# Mutating an antibody Fv against a Chloroflexota DUF309 protein

The binder, an antibody Fv, covers a mostly helical surface of a DUF309 domain-containing protein from Chloroflexota, where charged side chains lie among leucines, histidines and a tryptophan. The complexes are computed models, and every binding outcome is a prediction drawn from them, not a measurement.

Target sequence: MPPHAVDGIRLFNAGQYWRAHEALEAAWREEPGAVRDLYRGILQAGVVYLHIERGNLPGALKVYHRCRRWLALYPDVCRGVDVAKLRLDLDHAVEEARRLGVNGIGEFDRALFKPVEVR

Starting Fv: VH: EVQLVQSGAEVKKPGESLKISCKGSGYNFTDYDVGWVRQMPGKGLEWMGDIYPDESVATYSEKFKVQVTISADKSISTAYLQWSSLKASDTAMYYCARMKEFWDSGAEAPFDYWGQGTLVTVSS VL: DIVMTQTPLSLSVTPGQPASISCRSSQSLDDSGRMAVFHWYLQKPGQSPQLLIYKVSNRASGVPDRFSGSGSGTDFTLKISRVEAEDVGVYYCSQRDLRKLTFGQGTKVEIK

The two are predicted to dock like this:
């Protein structure tokens, strides 16, 4: 994995989703190949969690739909990233955000924001 | 080309219901929020709320959330603004506008395309 | 909610002269953890509003370079270097947090 992608995943796993977004966007810009949008998918997963943290359910749902379209392009493991786990973790977080709704999203359990696993 | 076409002018009496529409064309309707903006005669712009059509999730200004219902029918690329009981103070021009989410900063985009407006007149 | 306060509310300008419009937010738009974005709109007489300047300083497509925006924190400015007859209308600043949008009251620009 390129250095910006490694750094972005480290920041993501530290819960620093804004900074992770910046690093992964740099990885996306530098990537000429088909894996380019894997980095876009990972950064958007972090942005979903950021919207949930900020209580913005519509924003979280908009980014989630785009994120899922990018992540659907990749196999279960891609460039060492466990993409299957990321898709599942993201779906679980969004399902809970939907269940809480606009009025309940402030009660969201941050423990549902799982780390990206790299093999 | 991107267009937002609103339903025609309305003349109503207090207590009547009303549903006005905003039809989007020239883009993938479900990918973009539609916002509603009120302009009272001689006054400025007031944001009323938005809808994300794909999930039918609406956000309301605190001022308007008990006054109106915002909805969408994505099968016909149309957003709606609806009153159950109009008041004379609802007399205004109502605009719909399109907004796209930008991911690069996590910030939301401005309203880049606007409908032509729907004049609603509520009088006895 | 974040209140956007514009000054002046009305401006009468001789053609070819500069104009400046200020917009102040009730809270800083640059605070850590806040993702608010600042924009300017123009509503010409009898027309729908149109995007003029987005993200503080970026001109929308088709907007002449005599328009410029600047600012940060709580203080934002729109400048027109040389006002032309086509620039008449009402200028609105706005901010959008991740959840809520607010407009300024508007500044009416007229030609003397």
């Amino acid at each position: 994995m390129p250095p910006h992608a490694v750094d972005g995943i480290r920041l993501f796993n530290a819960g620093q989703y804004w900074r992770a977004h910046e690093a992964l966007e740099a990885a996306w810009r530098e990537e000429p190949g088909a894996v380019r949008d894997l980095y876009r998918g990972i950064l958007q997963a972090g942005v979903v969690y950021l919207h949930i943290e900020r209580g913005n359910l519509p924003g979280a749902l908009k980014v989630y739909h785009r994120c899922r379209r990018w992540l659907a392009l990749y196999p279960d493991v891609c460039r060492g990233v466990d993409v299957a786990k990321l898709r599942l973790d993201l779906d679980h977080a969004v399902e809970e955000a939907r269940r809480l709704g606009v009025n309940g999203i402030g009660e969201f359990d941050r423990a549902l924001f799982k780390p990206v696993e790299v093999r | 080309e991107v267009q937002l076409v609103q339903s025609g002018a309305e003349v109503k009496k207090p207590g009547e219901s009303l549903k006005i529409s905003c039809k989007g064309s020239g883009y993938n309707f479900t990918d973009y929020d539609v916002g509603w903006v009120r302009q009272m005669p001689g006054k400025g712009l007031e944001w009323m709320g938005d809808i994300y059509p794909d999930e039918s999730v609406a956000t309301y200004s605190e001022k308007f959330k008990v006054q109106v219902t915002i909805s969408a029918d994505k099968s016909i690329s149309t957003a709606y603004l609806q009153w159950s009981s109009l008041k004379a103070s609802d007399t205004a021009m109502y605009y719909c506008a399109r907004m796209k989410e930008f991911w690069d900063s996590g910030a939301e985009a401005p309203f880049d395309y606007w409908g032509q407006g729907t004049l609603v007149t509520v009088s006895s | 909610d974040i209140v956007m306060t514009q000054t002046p509310l009305s401006l009468s300008v001789t053609p070819g002269q500069p104009a400046s419009i200020s917009c102040r937010s009730s809270q800083s738009l640059d605070d850590s953890g806040r993702m608010a974005v600042f924009h300017w709109y123009l509503q010409k007489p009898g027309q729908s509003p149109q995007l003029l300047i987005y993200k503080v300083s970026n001109r929308a497509s088709g907007v002449p370079d005599r328009f410029s925006g600047s600012g940060s924190g709580t203080d934002f400015t729109l400048k027109i270097s040389r006002v032309e007859a086509e620039d008449v209308g009402v200028y609105y600043c706005s901010q959008r947090d991740l959840r809520k949008l607010t407009f300024g009251q508007g500044t009416k620009v007229e030609i003397k």

Numbering runs sequentially along each chain. Binder residues are labelled heavy or light, and all others belong to the target.

At the start, heavy Asp33 and heavy Glu108 form salt bridges with Lys62, while heavy Glu55 pairs with Arg98. Heavy Tyr52 rests against Leu61, Lys62 and His65, and light Met35 against Trp18 and Leu50. Each round mutates the parent sequence, the best design so far.

## Round 1: heavy phenylalanine 102 and tryptophan 103 to aspartate; light serine 32 to aspartate and aspartate 97 to tyrosine

These mutations are predicted to improve binding and are carried forward. Light Tyr97 gains a hydrogen bond to Arg54, which light Asp32 also grazes. Neither CDR-H3 position holds a steady contact before or after. Extra negative charge may suit this basic surface, but no single mutation can take the credit.

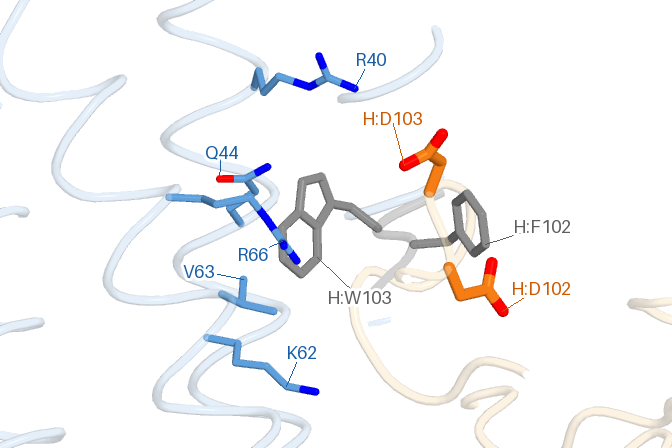
Heavy phenylalanine 102 and tryptophan 103 to aspartate, with old side chains gray, new ones orange, and target Arg40, Lys62 and Arg66 blue. Only one of the repeated predictions is pictured each time, with dashes for its possible hydrogen bonds; the description keeps to bonds found in a majority of the models.

## Round 2: heavy glutamate 55 to aspartate, aspartate 104 to serine and serine 105 to lysine; light aspartate 32 to asparagine

The variant scores far below the parent sequence and cannot be placed reliably on the target. Shortening heavy Glu55 could cost its bonds to His65 and Arg98, and replacing heavy Ser105, which lies against Trp18, with lysine may repel nearby basic residues.

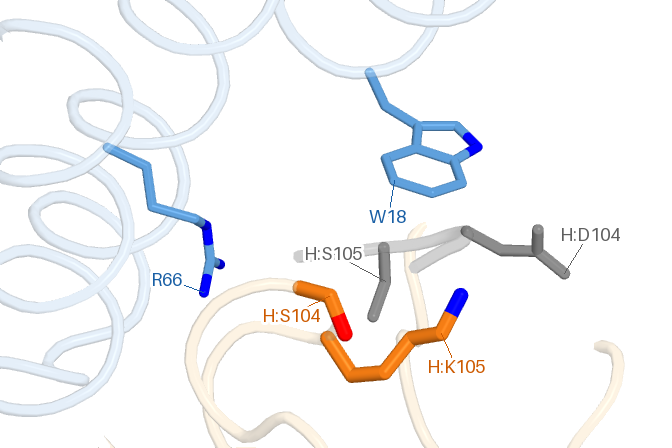
Heavy aspartate 104 to serine and serine 105 to lysine, overlaid on the earlier pose with target Trp18 and Arg66.

## Round 3: heavy glutamate 55 to tyrosine, methionine 99 to asparagine, aspartate 104 to leucine and serine 105 to phenylalanine

This combination is predicted to bind far worse, and its pose is uncertain. Heavy Tyr55 cannot form a salt bridge with Arg98, and the bulkier CDR-H3 side chains may crowd Trp18 and His21.

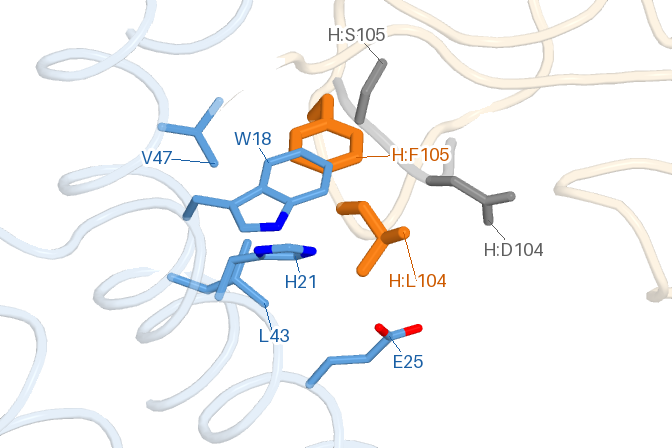
Heavy aspartate 104 to leucine and serine 105 to phenylalanine, with target Trp18, His21 and Leu43.

## Round 4: heavy tyrosine 52 to threonine and glutamate 108 to proline; light glycine 33 to isoleucine

The design ranks far lower, with no dependable model of its contacts. Threonine is probably too small to cover Leu61 and Lys62 as heavy Tyr52 does, and proline lacks the carboxylate of heavy Glu108, which hydrogen-bonds to Asn56.

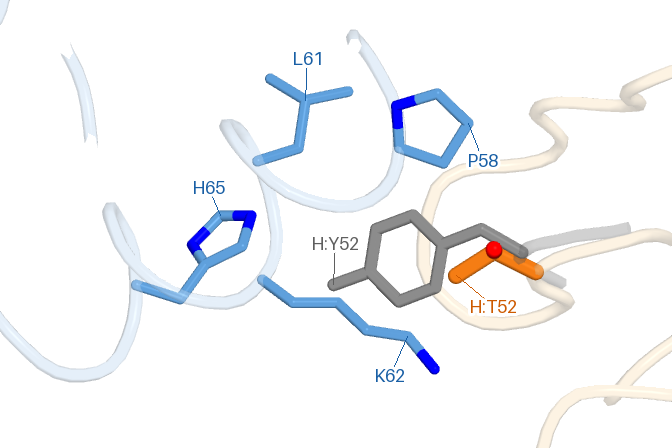
Heavy tyrosine 52 to threonine, with target Pro58, Leu61, Lys62 and His65.

## Round 5: light glycine 33 to alanine

Alanine scores above the parent sequence and is kept. Where glycine only brushes Trp18, Leu50 and Arg54, light Ala33 settles against Trp18. The added methyl group seems to seat CDR-L1 better: light Asp31 gains a salt bridge to Arg54, and light Asp32 a backbone hydrogen bond to Trp18. CDR-H3 meanwhile loses bonds to Arg66 and His21.

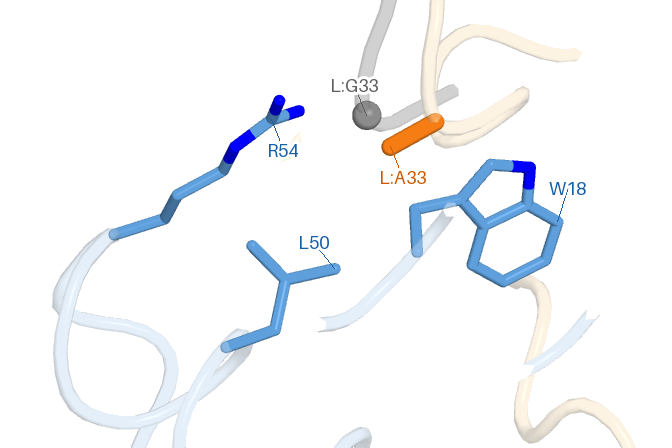
Light glycine 33 to alanine, with target Trp18, Leu50 and Arg54.

## Round 6: light arginine 99 to glutamate

The charge reversal is predicted to impair binding severely. The CDR-L3 arginine lies against Asn56 and Pro58, close to the similarly charged Lys62. Glutamate forms a salt bridge with that lysine but gives up the packing, which apparently matters more here than matching charges.

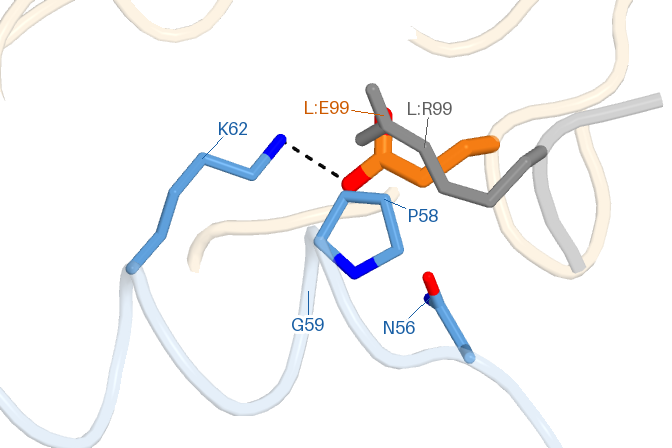
Light arginine 99 to glutamate, with target Asn56, Pro58 and Lys62.

## Round 7: heavy aspartate 102 to tyrosine

Tyrosine ranks lower. The aspartate only skims Arg66, and the ring finds no lasting partner, so direct contacts explain little. Longer-range attraction to the arginine may be what is lost.

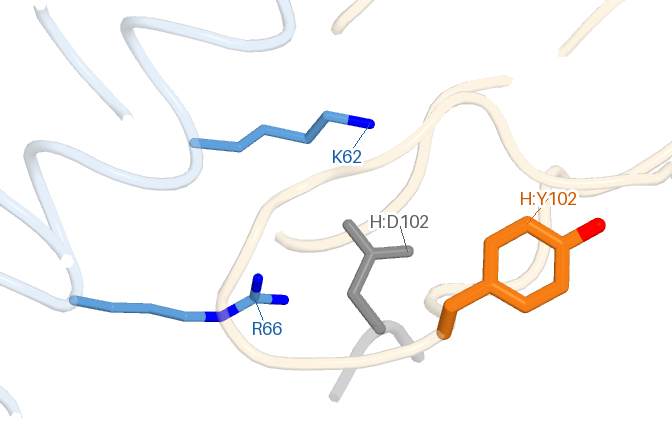
Heavy aspartate 102 to tyrosine, with target Lys62 and Arg66.

## Round 8: heavy aspartate 54 to serine and glutamate 55 to tryptophan; light methionine 35 to leucine

Together these are predicted to bind much worse. Heavy Trp55 spreads over Leu61, Tyr64 and Arg98 but forfeits the His65 hydrogen bond and Arg98 salt bridge, a plausible cost. Heavy Ser54 stays marginal, while light Leu35 loses Arg54 and light Ala33 no longer rests on Trp18.

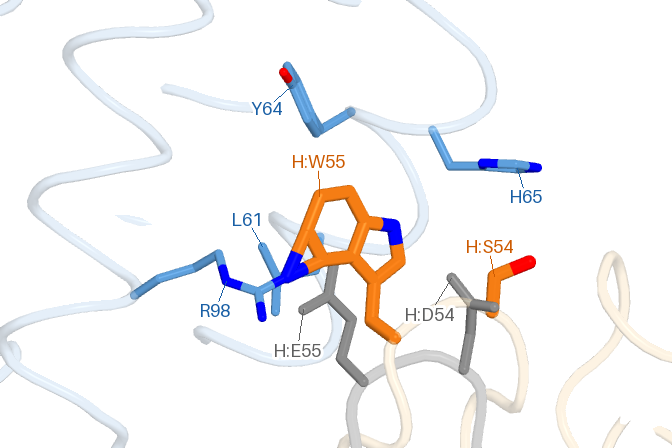
Heavy glutamate 55 to tryptophan and aspartate 54 to serine, with target Leu61, Tyr64, His65 and Arg98.

## Round 9: heavy aspartate 102 to proline; light aspartate 31 to glutamate, arginine 34 to leucine and tyrosine 97 to aspartate

This set scores below the parent sequence. Light Leu34 adds contact with Leu50, and the heavy Pro102 backbone hydrogen-bonds to Arg66. Losses in CDR-L1 may outweigh those gains: light Glu31 keeps the charge but misses the Arg54 salt bridge, and light Met35 leaves Leu50 and His51.

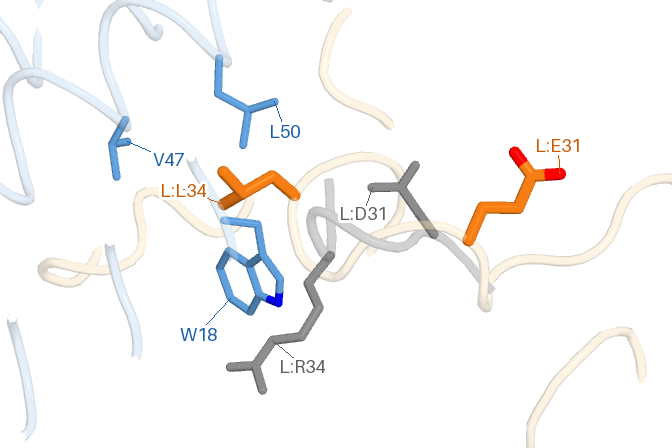
Light arginine 34 to leucine and aspartate 31 to glutamate, with target Trp18, Val47 and Leu50 and the old binder overlaid on the new pose.

## Round 10: heavy glutamate 108 to serine

Serine is predicted to impair binding. The hydrogen bond from this CDR-H3 position to Asn56 disappears and nothing replaces it. Either that bond or the negative charge could be what counts.

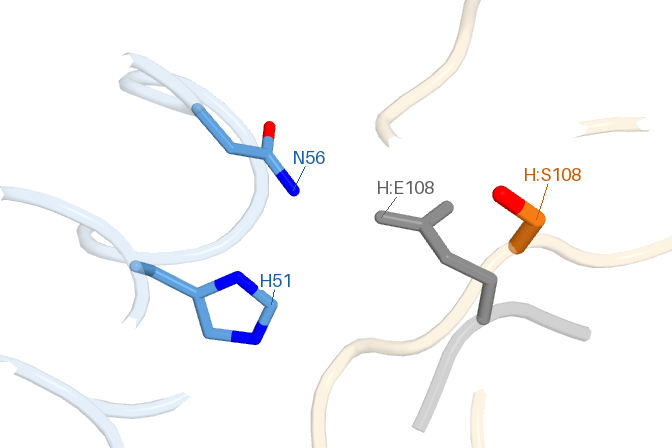
Heavy glutamate 108 to serine, with target His51 and Asn56.

## Round 11: heavy valine 57 to methionine and aspartate 104 to glutamine; light aspartate 32 to lysine

The variant ranks much lower. Heavy Met57 extends to Leu61, but heavy Gln104 trades a salt bridge with Arg40 for contact with Leu43, and light Lys32 loses the backbone hydrogen bond to Trp18. The shift toward positive charge probably suits this surface poorly.

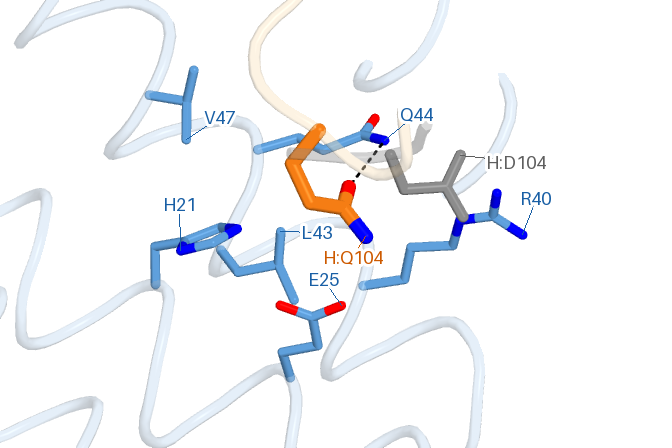
Heavy aspartate 104 to glutamine, with target Arg40, Leu43 and Gln44.

## Round 12: heavy aspartate 54 to leucine, glutamate 101 to aspartate and glutamate 108 to aspartate

This design is predicted to bind better and becomes the parent sequence. Heavy Leu54 sits against His65, which the aspartate hardly reaches. Heavy Asp101 lies along Lys62 and forms a salt bridge with Arg66, and heavy Asp103 now pairs with Arg66 too. Heavy Asp108 gives up the Asn56 bond, hinting that charge matters more there, though the individual effects cannot be separated.

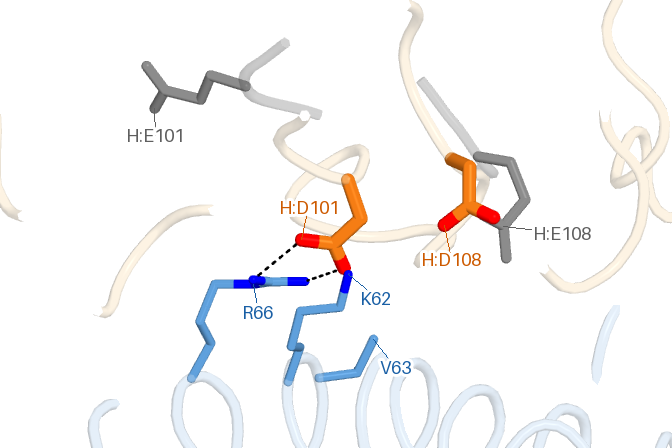
Heavy glutamates 101 and 108 to aspartate, with target Lys62, Val63 and Arg66 and the old binder overlaid on the new pose.

## Round 13: heavy glycine 106 to proline; light alanine 33 to asparagine and arginine 99 to glutamine

The result scores below the new parent sequence. Heavy Pro106 gains packing against Trp18, His21, Val47 and Leu50. However, light Asn33 exchanges Trp18 for Arg54, and light Gln99 scarcely reaches Asn56 and Pro58, eroding contacts that rounds 5 and 6 suggest are valuable.

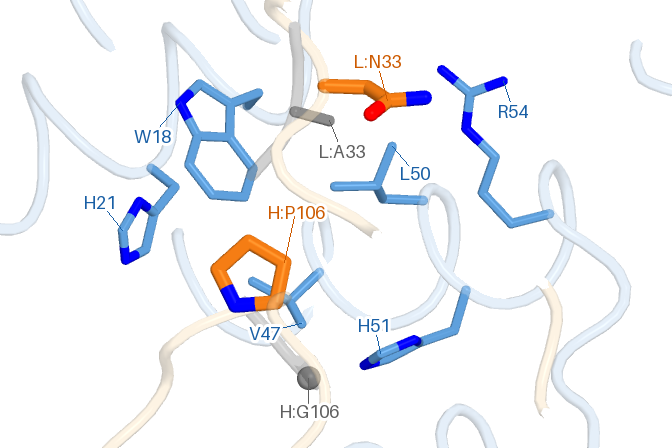
Heavy glycine 106 to proline and light alanine 33 to asparagine, with target Trp18, Leu50 and Arg54 and the old binder overlaid on the new pose.

## Round 14: light arginine 34 to glycine

Glycine ranks about level with the parent sequence and is not adopted. Neither residue holds a steady contact in this complex, which may explain the tolerance, although neighbouring light Met35 regains Arg54.

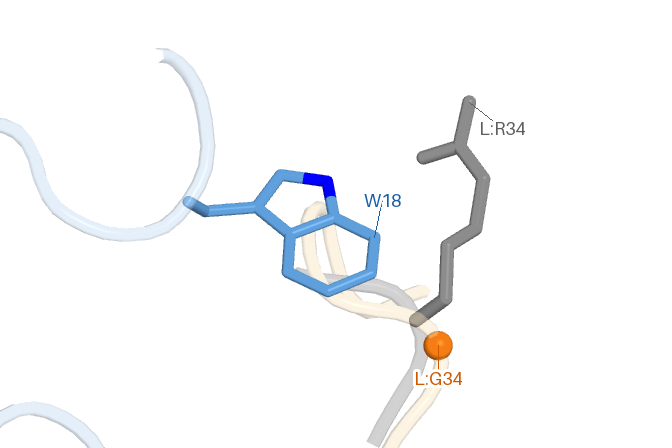
Light arginine 34 to glycine, with target Trp18.

## Round 15: heavy aspartate 101 to glutamate and aspartate 103 to tryptophan; light alanine 33 to phenylalanine

These mutations are predicted to impair binding greatly. Heavy Glu101 loses hold of Lys62 and Arg66, and heavy Trp103 still leans on Arg66 but without the salt bridge or backbone hydrogen bonds. Losing this network is the likely cost, though light Phe33, which reaches Trp18 and Leu50, may contribute.

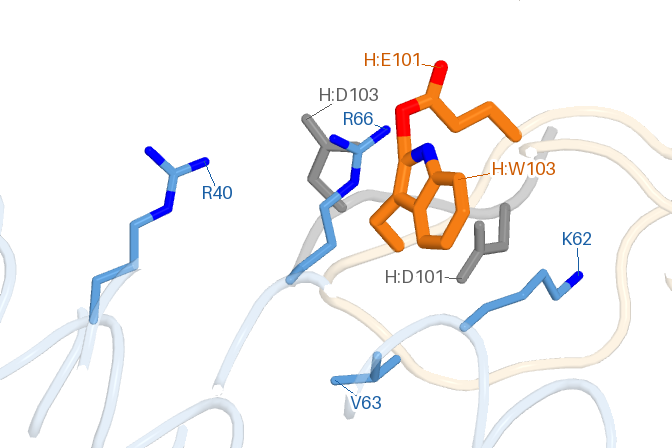
Heavy aspartate 103 to tryptophan and aspartate 101 to glutamate, with target Arg40, Lys62 and Arg66.

## The resulting design

The best design comes from round 12, carries the mutations of rounds 1 and 5 as well, and ranks far above the start, with a confidently modelled interface.

Final Fv: VH: EVQLVQSGAEVKKPGESLKISCKGSGYNFTDYDVGWVRQMPGKGLEWMGDIYPLESVATYSEKFKVQVTISADKSISTAYLQWSSLKASDTAMYYCARMKDDDDSGADAPFDYWGQGTLVTVSS VL: DIVMTQTPLSLSVTPGQPASISCRSSQSLDDDARMAVFHWYLQKPGQSPQLLIYKVSNRASGVPDRFSGSGSGTDFTLKISRVEAEDVGVYYCSQRYLRKLTFGQGTKVEIK

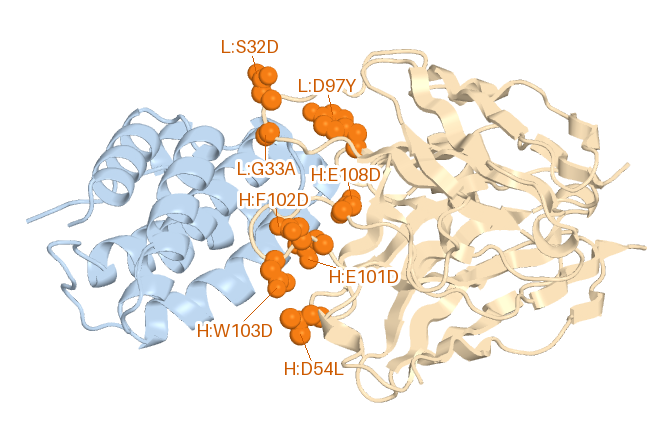
The whole final complex, target pale blue and binder pale orange, with side chains that differ from the start as orange spheres.

## What this target wants from a binder

The predictions favor acidic side chains facing the target's basic ones: aspartates at heavy 101 to 104 around Arg66, Arg40 and Gln44, heavy Asp33 at Lys62, heavy Glu55 at Arg98, light Asp31 at Arg54, and an acid at heavy 108. Length appears to matter, since aspartate holds salt bridges at heavy 101 and light 31 more reliably than glutamate. Much of this evidence comes from combined mutations.

The favored packing comes from heavy Tyr52, Leu54 and Val57 along the target stretch from Leu57 to His65, the small light Ala33 on Trp18, and light Arg99 over Asn56 and Pro58. The models argue against replacing interface acids with aromatics, adding lysines to CDR-H3 or CDR-L1, and sacrificing the packing of light Arg99 for a salt bridge.